# An antibody Fv against a putative Fis-like DNA-binding protein

The binder covers a helical surface of a putative Fis-like DNA-binding protein from Betaproteobacteria, along with an adjoining loop and the C-terminal tail. Hydrophobic side chains lie here among polar and charged ones.

Target: MMKQYFKDLDGEKPCDIYDMVVNCVEKPLLEVVMFHAQGNQTRAAELLGINRNTLRKKLQEHGIE

Starting Fv: VH: EVQLVQSGAEVKKPGASVKVSCKASGYISGLDVLHWVRQAPGQGLEWIGGILPSSSFSVYRRKFQGRVTMTADTSTSTVYMELSSLRSEDTAVYYCARLKRSPSETVWGQGTLVTVSS VL: DVQVTQSPSSLSASVGDRVTITCRSSQSVQSSNGNNYLSWYLHKPGKAPQLLIYEASNRASGVPDRFSGSGSGTDFTLTISSLQPEDFATYYCMQTFRSPYTFGQGTKVEIK

Predicted complex (target, then binder):
């Protein structure tokens, strides 16, 4: 998943604004939650309301794992 | 069993910087937050901040913000704390630690004495 | 910030004495699950801090059963039921519920 987002959406290549915004918010959320959970993925997944496998995938997508 | 091994003692002059290393021997995940805590002579323990090594995401105590930088090299299982603009009151023993809820996962380094003197 | 205040700051005791140290936080350090993010450490000069009690009341592995912790929310107690020669040290409580993580000021336990 690309983390880089276009800075000017008008006059450039079409982009998916929804995915761009979600990716911008998701990485810092994951970092804060993993810091709070002291690296415990099961605890972090519980805090986020997602299963551990989904959390693992998201951590990989954002280069955190 | 994980051990945290820190770099050796340092003597610095006021205004200089110091960079202390903390190397994990044994398995440590890049998701394991590593913390830095110090104790100045005659004082209690003081939390400085922590780092999530895999992304270098860091949280610093406000009084150190702007003077402290924490970095990580996950390929060598090492984290670093750099403290700049040193003052005499920064003379302390600096510890790195993995602070977990479980005692089997909580580990402290041996400490690094940093002396700041004119 | 969560402030953590220990009492007393120091005490003198003899081997065999019962020792009680209190720790009070300015805000609850208890999660919605009921877990208390409060630990107790023993610290001797020249040594790394040693974890004694985690989650307010659980004894760390290898810690003698004369050490016990109790309390919840904002008020916590460390008890040493029968003080031994190796127990003369400084004791700290620490909260890890919210950043910045904070220690109590310490309680120095000295030989009478």
């Amino acid at each position: 998943m690309m983390k880089q987002y276009f800075k000017d959406l008008d006059g450039e290549k079409p982009c998916d604004i929804y995915d761009m915004v979600v990716n911008c918010v998701e990485k810092p959320l994951l970092e804060v939650v993993m810091f709070h959970a002291q690296g415990n993925q099961t605890r972090a997944a519980e805090l986020l309301g997602i299963n551990r496998n989904t959390l693992r995938k998201k951590l990989q997508e954002h280069g955190i794992e | 069993e994980v051990q945290l091994v820190q770099s050796g003692a340092e003597v610095k002059k006021p205004g200089a910087s110091v960079k202390v290393s903390c190397k994990a021997s044994g398995y440590i995940s890049g998701l394991d937050v590593l913390h830095w805590v110090r104790q100045a002579p005659g004082q209690g323990l003081e939390w400085i901040g922590g780092i999530l090594p895999s992304s270098s995401f860091s949280v610093y105590r406000r009084k150190f913000q702007g003077r402290v930088t924490m970095t990580a090299d996950t390929s060598t299982s090492t984290v670093y704390m750099e403290l700049s603009s040193l003052r005499s009151e920064d003379t302390a023993v600096y510890y790195c630690a993995r602070l977990k809820r479980s005692p089997s996962e909580t580990v402290w380094g041996q400490g690094t004495l940093v002396t700041v003197s004119s | 910030d969560v402030q953590v205040t220990q009492s007393p700051s120091s005490l003198s005791a003899s081997v065999g004495d019962r020792v009680t140290i209190t720790c009070r936080s300015s805000q609850s350090v208890q999660s919605s699950n009921g877990n208390n993010y409060l630990s107790w450490y023993l610290h001797k000069p020249g040594k790394a801090p040693q974890l004694l009690i985690y989650e307010a009341s659980n004894r760390a592995s290898g810690v003698p059963d004369r050490f016990s912790g109790s309390g919840s929310g904002t008020d916590f107690t460390l008890t040493i039921s029968s003080l031994q020669p190796e127990d003369f040290a400084t004791y700290y409580c620490m909260q890890t519920f919210r950043s910045p993580y904070t220690f109590g000021q310490g309680t120095k336990v000295e030989i009478k």

All binding outcomes are computed from predicted structures, and nothing is measured. H: and L: mark the binder's heavy and light chains, each numbered sequentially; unprefixed residues belong to the target. Each round alters the template, the best design so far.

## The edges at Ile64 and Arg43

Round 1 swaps H:serine 54 to alanine and H:arginine 101 to asparagine, and is predicted to boost binding. In CDR-H2, alanine gives up serine's hydrogen bond to the Ile64 backbone but rests against Ile64 and Glu65. In CDR-H3, arginine puts a positive charge near Arg43, whereas neutral asparagine only grazes it. Relief of repulsion plausibly helps, though neither swap is tested alone. Both enter the template.

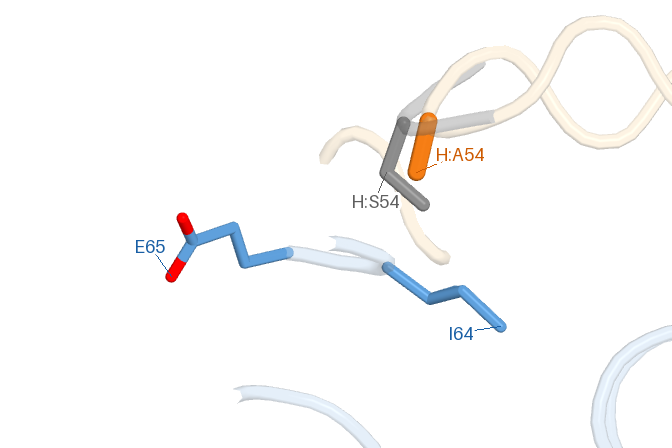
H:serine 54 to alanine, with the old side chain gray, the new one orange and target Ile64 and Glu65 blue. In every panel, a dashed line is a polar contact in that particular model; the text counts only contacts that most of the models share.

Round 2 changes H:serine 55 to threonine and L:tyrosine 37 to leucine, giving a predicted boost in binding. Threonine keeps the hydrogen bond to Glu31 and, with an extra methyl group, also reaches Ile64. Leucine loses tyrosine's hydrogen bond to Arg43. Elsewhere, H:Asn101 gains a hydrogen bond to the Gln38 backbone, while L:Asn33 loses one to Glu46. The gains may outweigh the losses, and both swaps carry forward.

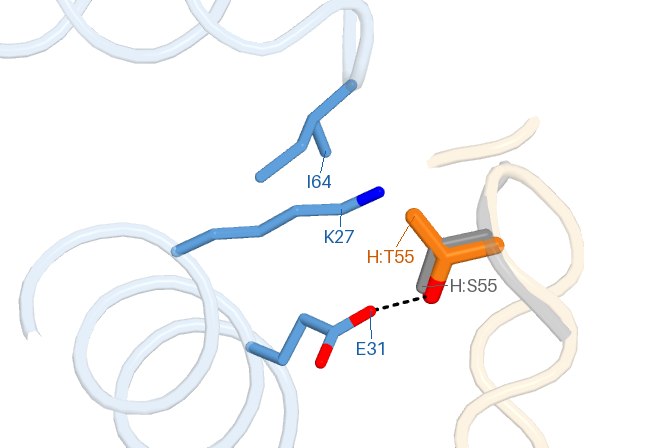
H:serine 55 to threonine beside target Glu31 and Ile64.

## Around Met34 and Glu31

In round 3, H:leucine 31 to lysine with H:threonine 55 to glutamate is predicted to diminish binding sharply. The template's leucine lies against Met34, Gln41, Ile64 and Glu65. The variant cannot be placed reliably, so its contacts are unknown, but lysine would bring charge into a partly hydrophobic patch, and glutamate could repel Glu31. Neither is kept.

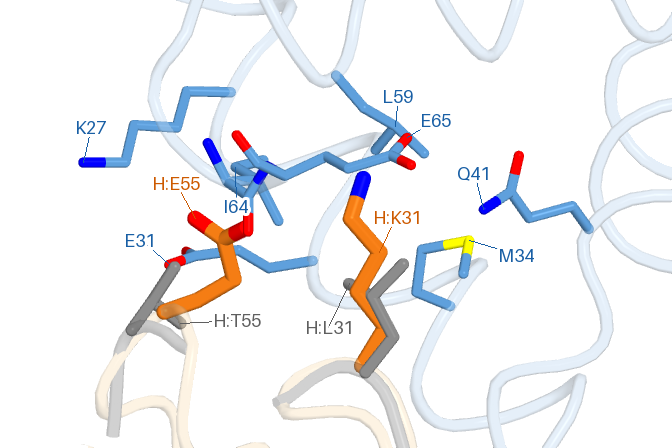
H:leucine 31 to lysine and H:threonine 55 to glutamate, overlaid on the template's pose near target Glu31, Met34 and Ile64.

Round 4 swaps H:leucine 31 to histidine and H:leucine 52 to serine. Predicted binding is greatly diminished, with no dependable pose. Both leucines touch Met34, and H:Leu52 also meets Glu31, so polar replacements probably weaken the hydrophobic cover over this helix. The template stands.

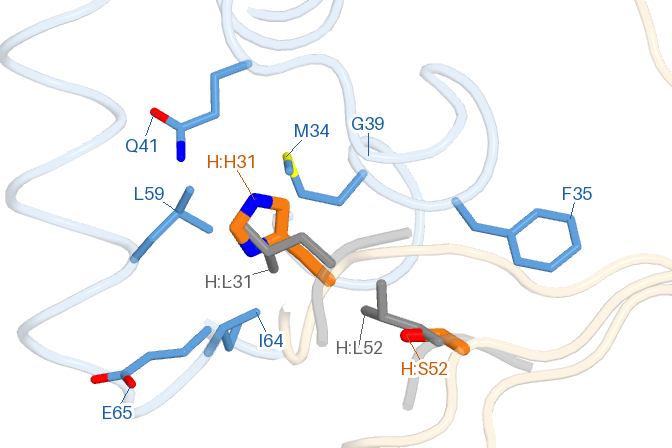
H:leucine 31 to histidine and H:leucine 52 to serine near target Met34, Gln41 and Ile64.

## The Asn40 loop

Round 5, H:serine 102 to glycine plus L:glycine 34 to leucine, leaves predicted binding about the same. The serine's backbone hydrogen bond to Asn40 disappears, as do H:Asn101's contacts with Gln38, suggesting that these are dispensable here. The light-chain position makes no lasting contact either way. Neither swap is adopted.

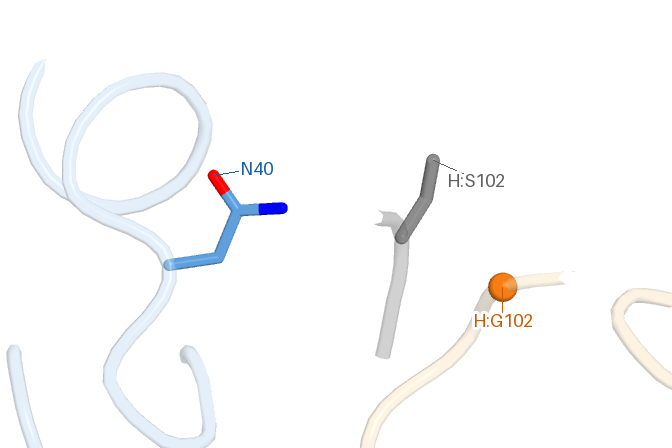
H:serine 102 to glycine beside target Asn40.

## The Phe35 helix and its surroundings

With H:valine 59 to leucine and L:glycine 34 to leucine, round 6 is predicted to leave binding essentially unchanged. H:Leu59 meets Phe35 as valine does, framework H:Trp47 joins it, and L:Tyr101 and L:Asn33 gain hydrogen bonds to His36 and Glu46, respectively. Why these additions bring no benefit is unclear. The template stays.

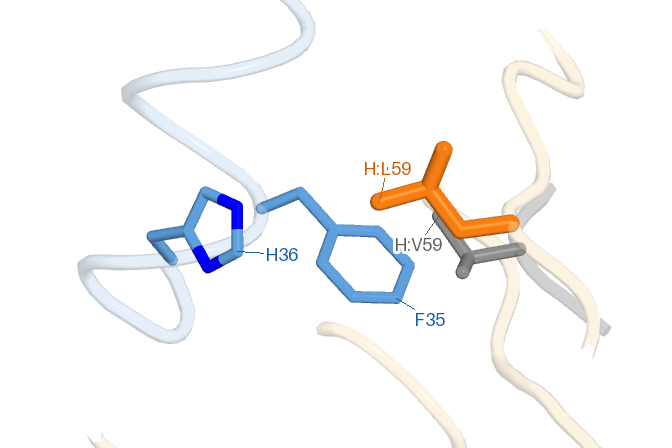
H:valine 59 to leucine beside target Phe35 and His36.

Round 7 takes H:phenylalanine 57 to lysine and H:valine 59 to aspartate, and is predicted to diminish binding severely. The template's ring spans Glu31, Val32 and Phe35, with the valine also against Phe35. No credible pose emerges, perhaps because charged groups are costly to bury against nonpolar side chains. Both swaps are dropped.

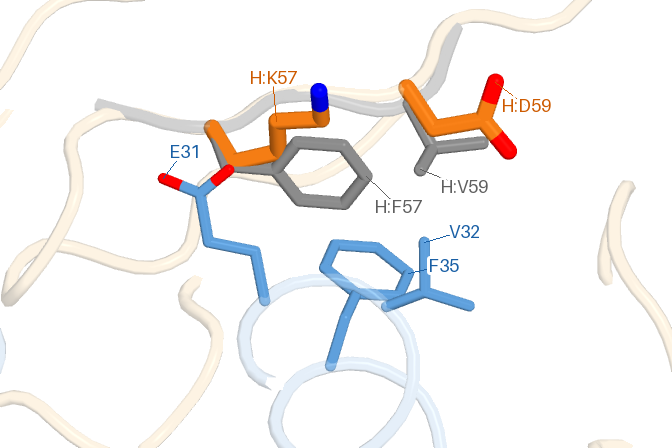
H:phenylalanine 57 to lysine and H:valine 59 to aspartate, overlaid on the template's pose near target Val32 and Phe35.

Round 8 pairs H:alanine 54 to glycine with L:proline 100 to serine, greatly diminishing predicted binding. The alanine touches Ile64, while the proline has no consistent target contact. The variant's placement is uncertain; both swaps add backbone freedom and might loosen their loops. Neither carries forward.

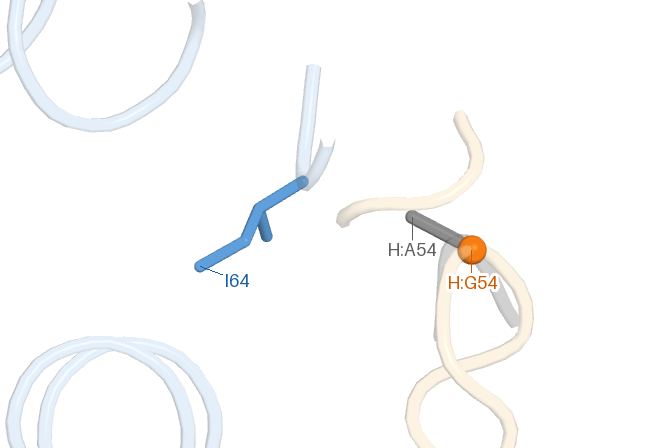
H:alanine 54 to glycine beside target Ile64.

In round 9, H:leucine 52 to histidine and H:asparagine 101 to threonine are predicted to diminish binding steeply, and are discarded. Without a reliable pose, explanations are tentative: a polar ring may fit poorly where leucine meets Glu31 and Met34, and threonine may miss asparagine's hydrogen bond to Gln38.

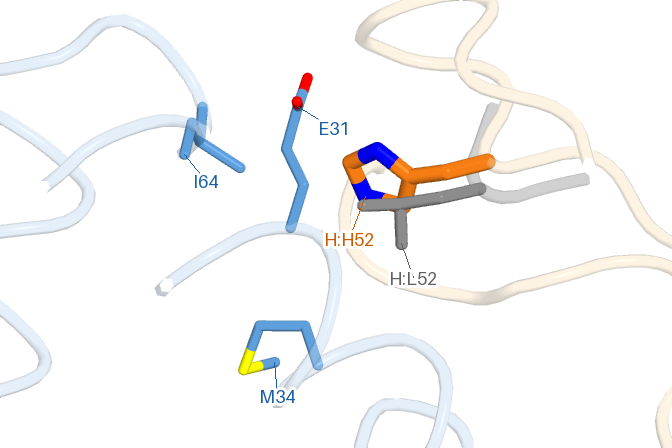
H:leucine 52 to histidine, overlaid on the template's pose near target Glu31 and Met34.

Round 10 swaps H:valine 33 to isoleucine and H:phenylalanine 57 to leucine. Modelled binding is much diminished, and the pose is unresolved. Isoleucine may crowd valine's place against Phe35 and Gln38, while leucine lacks the flat ring that covers Glu31, Val32 and Phe35. Hydrophobicity alone seems insufficient, and the template stands.

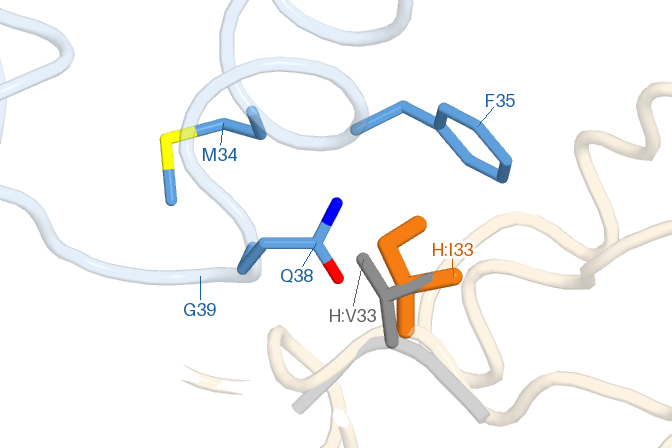
H:valine 33 to isoleucine, overlaid on the template's pose near target Phe35 and Gln38.

Round 11 combines H:phenylalanine 57 to lysine with L:leucine 37 to isoleucine and is predicted to diminish binding strongly. No trustworthy complex results, and neither swap stays. Since L:Leu37 only brushes Arg43, losing the ring against Phe35 is the likelier cause, consistent with round 7.

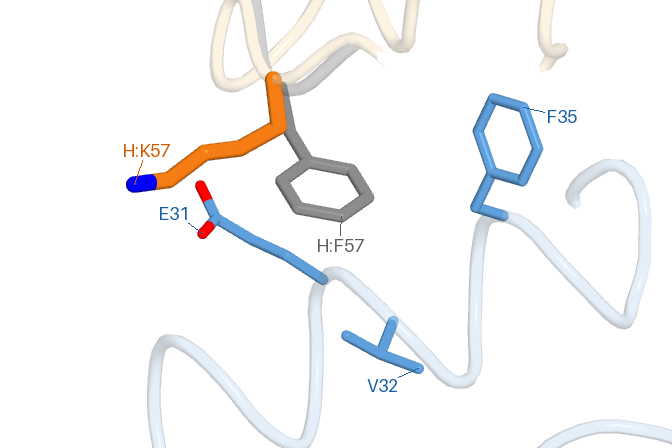
H:phenylalanine 57 to lysine, overlaid on the template's pose near target Glu31, Val32 and Phe35.

For round 12, H:leucine 52 to valine with H:asparagine 101 to glutamine, the prediction is greatly diminished binding. Both preserve chemistry but alter length: valine may fall short of Glu31 and Met34, and glutamine may misplace its amide at Gln38. The pose is too uncertain to tell, and both are dropped.

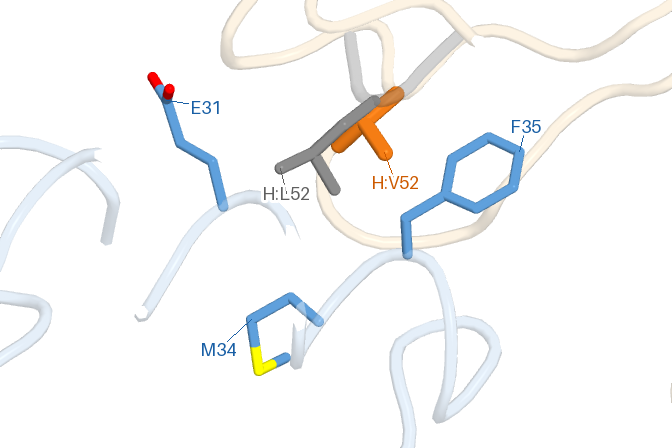
H:leucine 52 to valine near target Glu31, Met34 and Phe35.

Round 13 changes H:threonine 55 to glutamate, H:phenylalanine 57 to threonine and L:serine 99 to valine. Together they are predicted to diminish binding drastically, leaving no convincing pose. L:Ser99 only skims Phe35, so suspicion falls on placing an acid beside Glu31 and removing the aromatic cover. None is retained.

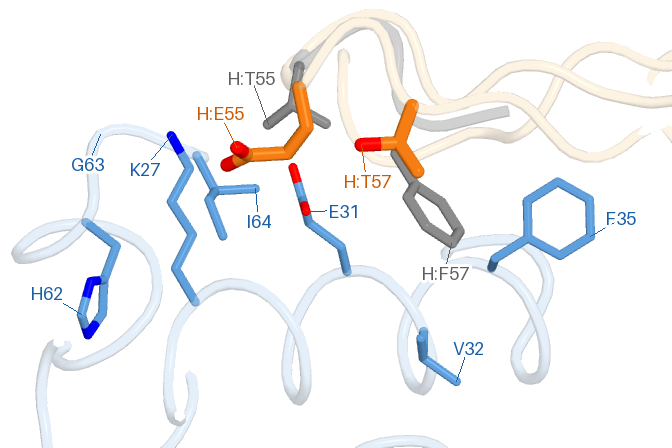
H:threonine 55 to glutamate and H:phenylalanine 57 to threonine, overlaid on the template's pose near target Glu31 and Phe35.

Swapping H:threonine 55 to leucine and H:phenylalanine 57 to alanine in round 14 sharply diminishes predicted binding. New contacts cannot be assigned, but leucine has no hydroxyl for Glu31, and alanine is probably too small to span Val32 and Phe35. The template is unchanged.

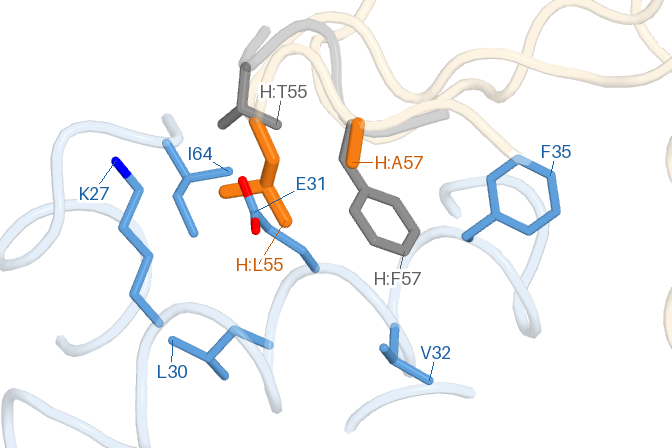
H:threonine 55 to leucine and H:phenylalanine 57 to alanine, overlaid on the template's pose near target Glu31, Val32 and Phe35.

Round 15, H:leucine 31 to isoleucine with H:glycine 50 to alanine, is predicted to diminish binding greatly and is set aside. Isoleucine's earlier branch could spoil the fit against Met34 and Ile64, and a methyl group may not fit where glycine grazes Phe35. No reliable pose distinguishes these possibilities.

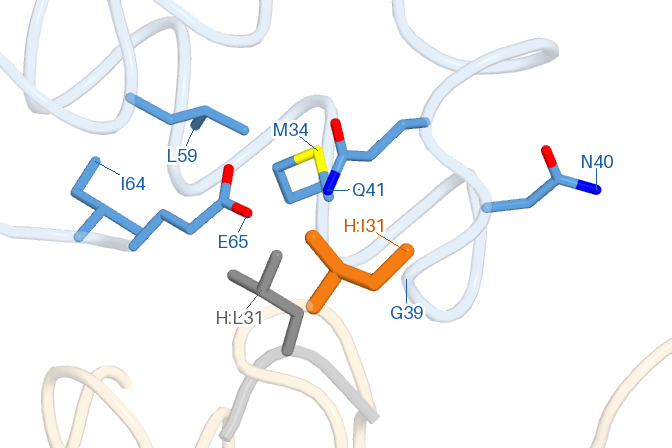
H:leucine 31 to isoleucine, overlaid on the template's pose near target Met34, Gln41 and Ile64.

## From Phe35 to Glu46

Round 16 swaps H:serine 102 to glycine, L:valine 29 to isoleucine and L:asparagine 33 to serine, and is predicted to diminish binding. L:Ser33 hydrogen-bonds to Arg43, where asparagine only brushes Glu46. However, the H:Ser102 bond to Asn40 and H:Asn101's contacts with Gln38 vanish, and H:Leu31 leaves Ile64. Round 5 tolerates those CDR-H3 losses, so the light-chain swaps may contribute, although neither L:Val29 nor L:Ile29 steadily touches the target. None is kept.

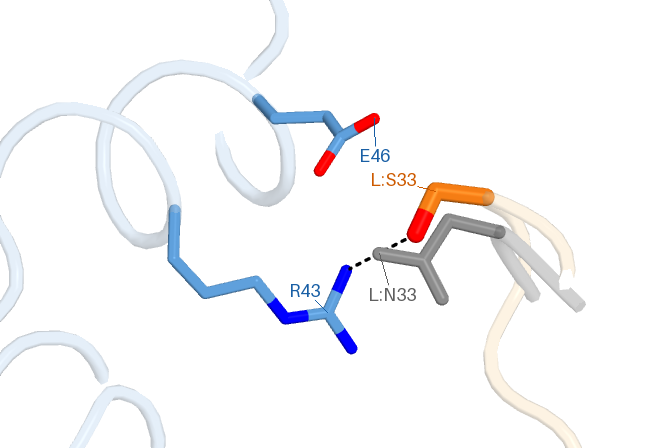
L:asparagine 33 to serine near target Arg43 and Glu46.

In round 17, H:valine 33 to serine and H:serine 102 to histidine severely diminish modelled binding. The variant has no dependable placement and is dropped. Serine would offer less nonpolar surface to Phe35 and Gln38, while bulky histidine might disturb the backbone bond to Asn40.

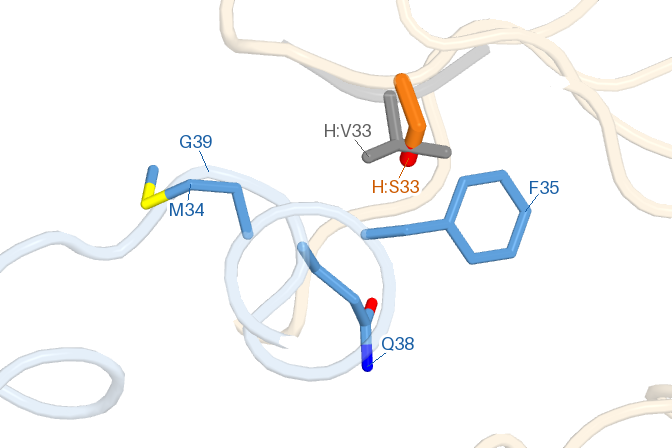
H:valine 33 to serine near target Phe35 and Gln38.

Round 18 swaps H:valine 59 to leucine, H:lysine 100 to proline and L:asparagine 33 to serine, and is predicted to boost binding. H:Leu59 stays against Phe35, now joined by H:Trp47 and L:Tyr101, which also hydrogen-bonds to His36. Proline lightly touches Gln38, where the template's lysine has no stable contact, and L:Ser33 grazes Glu46 as asparagine does. H:Leu52 leaves Met34, and H:Asn101 no longer rests on Gln38. The leucine and serine swaps appear earlier without benefit, so proline may help by stiffening CDR-H3, but no variant isolates it. All three carry forward.

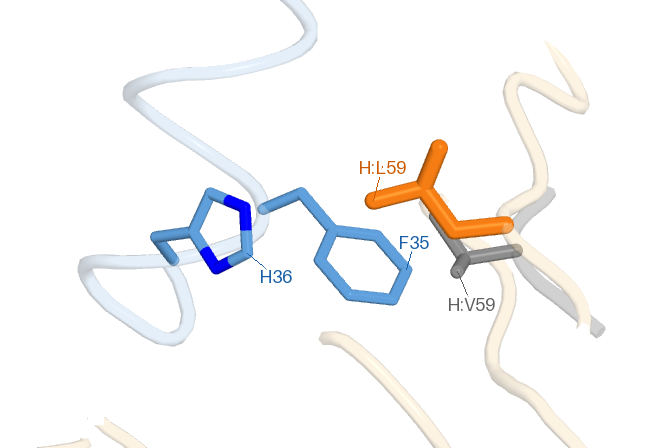
H:valine 59 to leucine near target Phe35 and His36.

## The whole interface

The best design combines rounds 1, 2 and 18. It has a confidently modelled interface and is predicted to bind far better than the starting Fv.

Final Fv: VH: EVQLVQSGAEVKKPGASVKVSCKASGYISGLDVLHWVRQAPGQGLEWIGGILPATSFSLYRRKFQGRVTMTADTSTSTVYMELSSLRSEDTAVYYCARLPNSPSETVWGQGTLVTVSS VL: DVQVTQSPSSLSASVGDRVTITCRSSQSVQSSSGNNLLSWYLHKPGKAPQLLIYEASNRASGVPDRFSGSGSGTDFTLTISSLQPEDFATYYCMQTFRSPYTFGQGTKVEIK

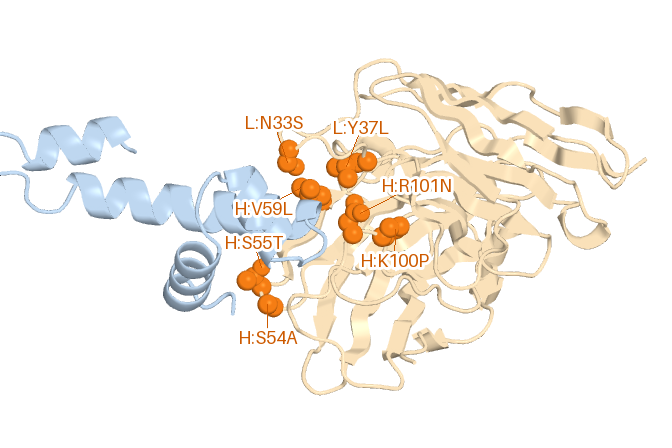
The final complex, with the target pale blue, the binder pale orange and side chains that differ from the start as orange spheres.

The predictions favor a closely fitted, largely hydrophobic cradle for Phe35: aromatic H:Phe57, H:Trp47 and L:Tyr101, compact H:Val33, and aliphatic H:Leu59. Alongside it, H:Leu31 covers Met34 and Ile64, and H:Leu52 lies against Glu31. Polar partners complete the site, with the small hydroxyl side chain of H:Thr55 bonding to Glu31, H:His35 and L:Tyr101 to Gln38, and the H:Asn101 backbone to Asn40. Arg43 takes a hydrogen bond from L:Asn35 and a salt bridge from L:Glu55.

Although the swaps come in groups, the predictions argue against positive charge near Arg43, an acid facing Glu31, and polar or charged replacements in the hydrophobic patch. Every variant that replaces H:Leu31, H:Val33, H:Leu52 or H:Phe57 fares far worse, even with conservative swaps, so the predictions favor preserving both shape and chemistry at those positions.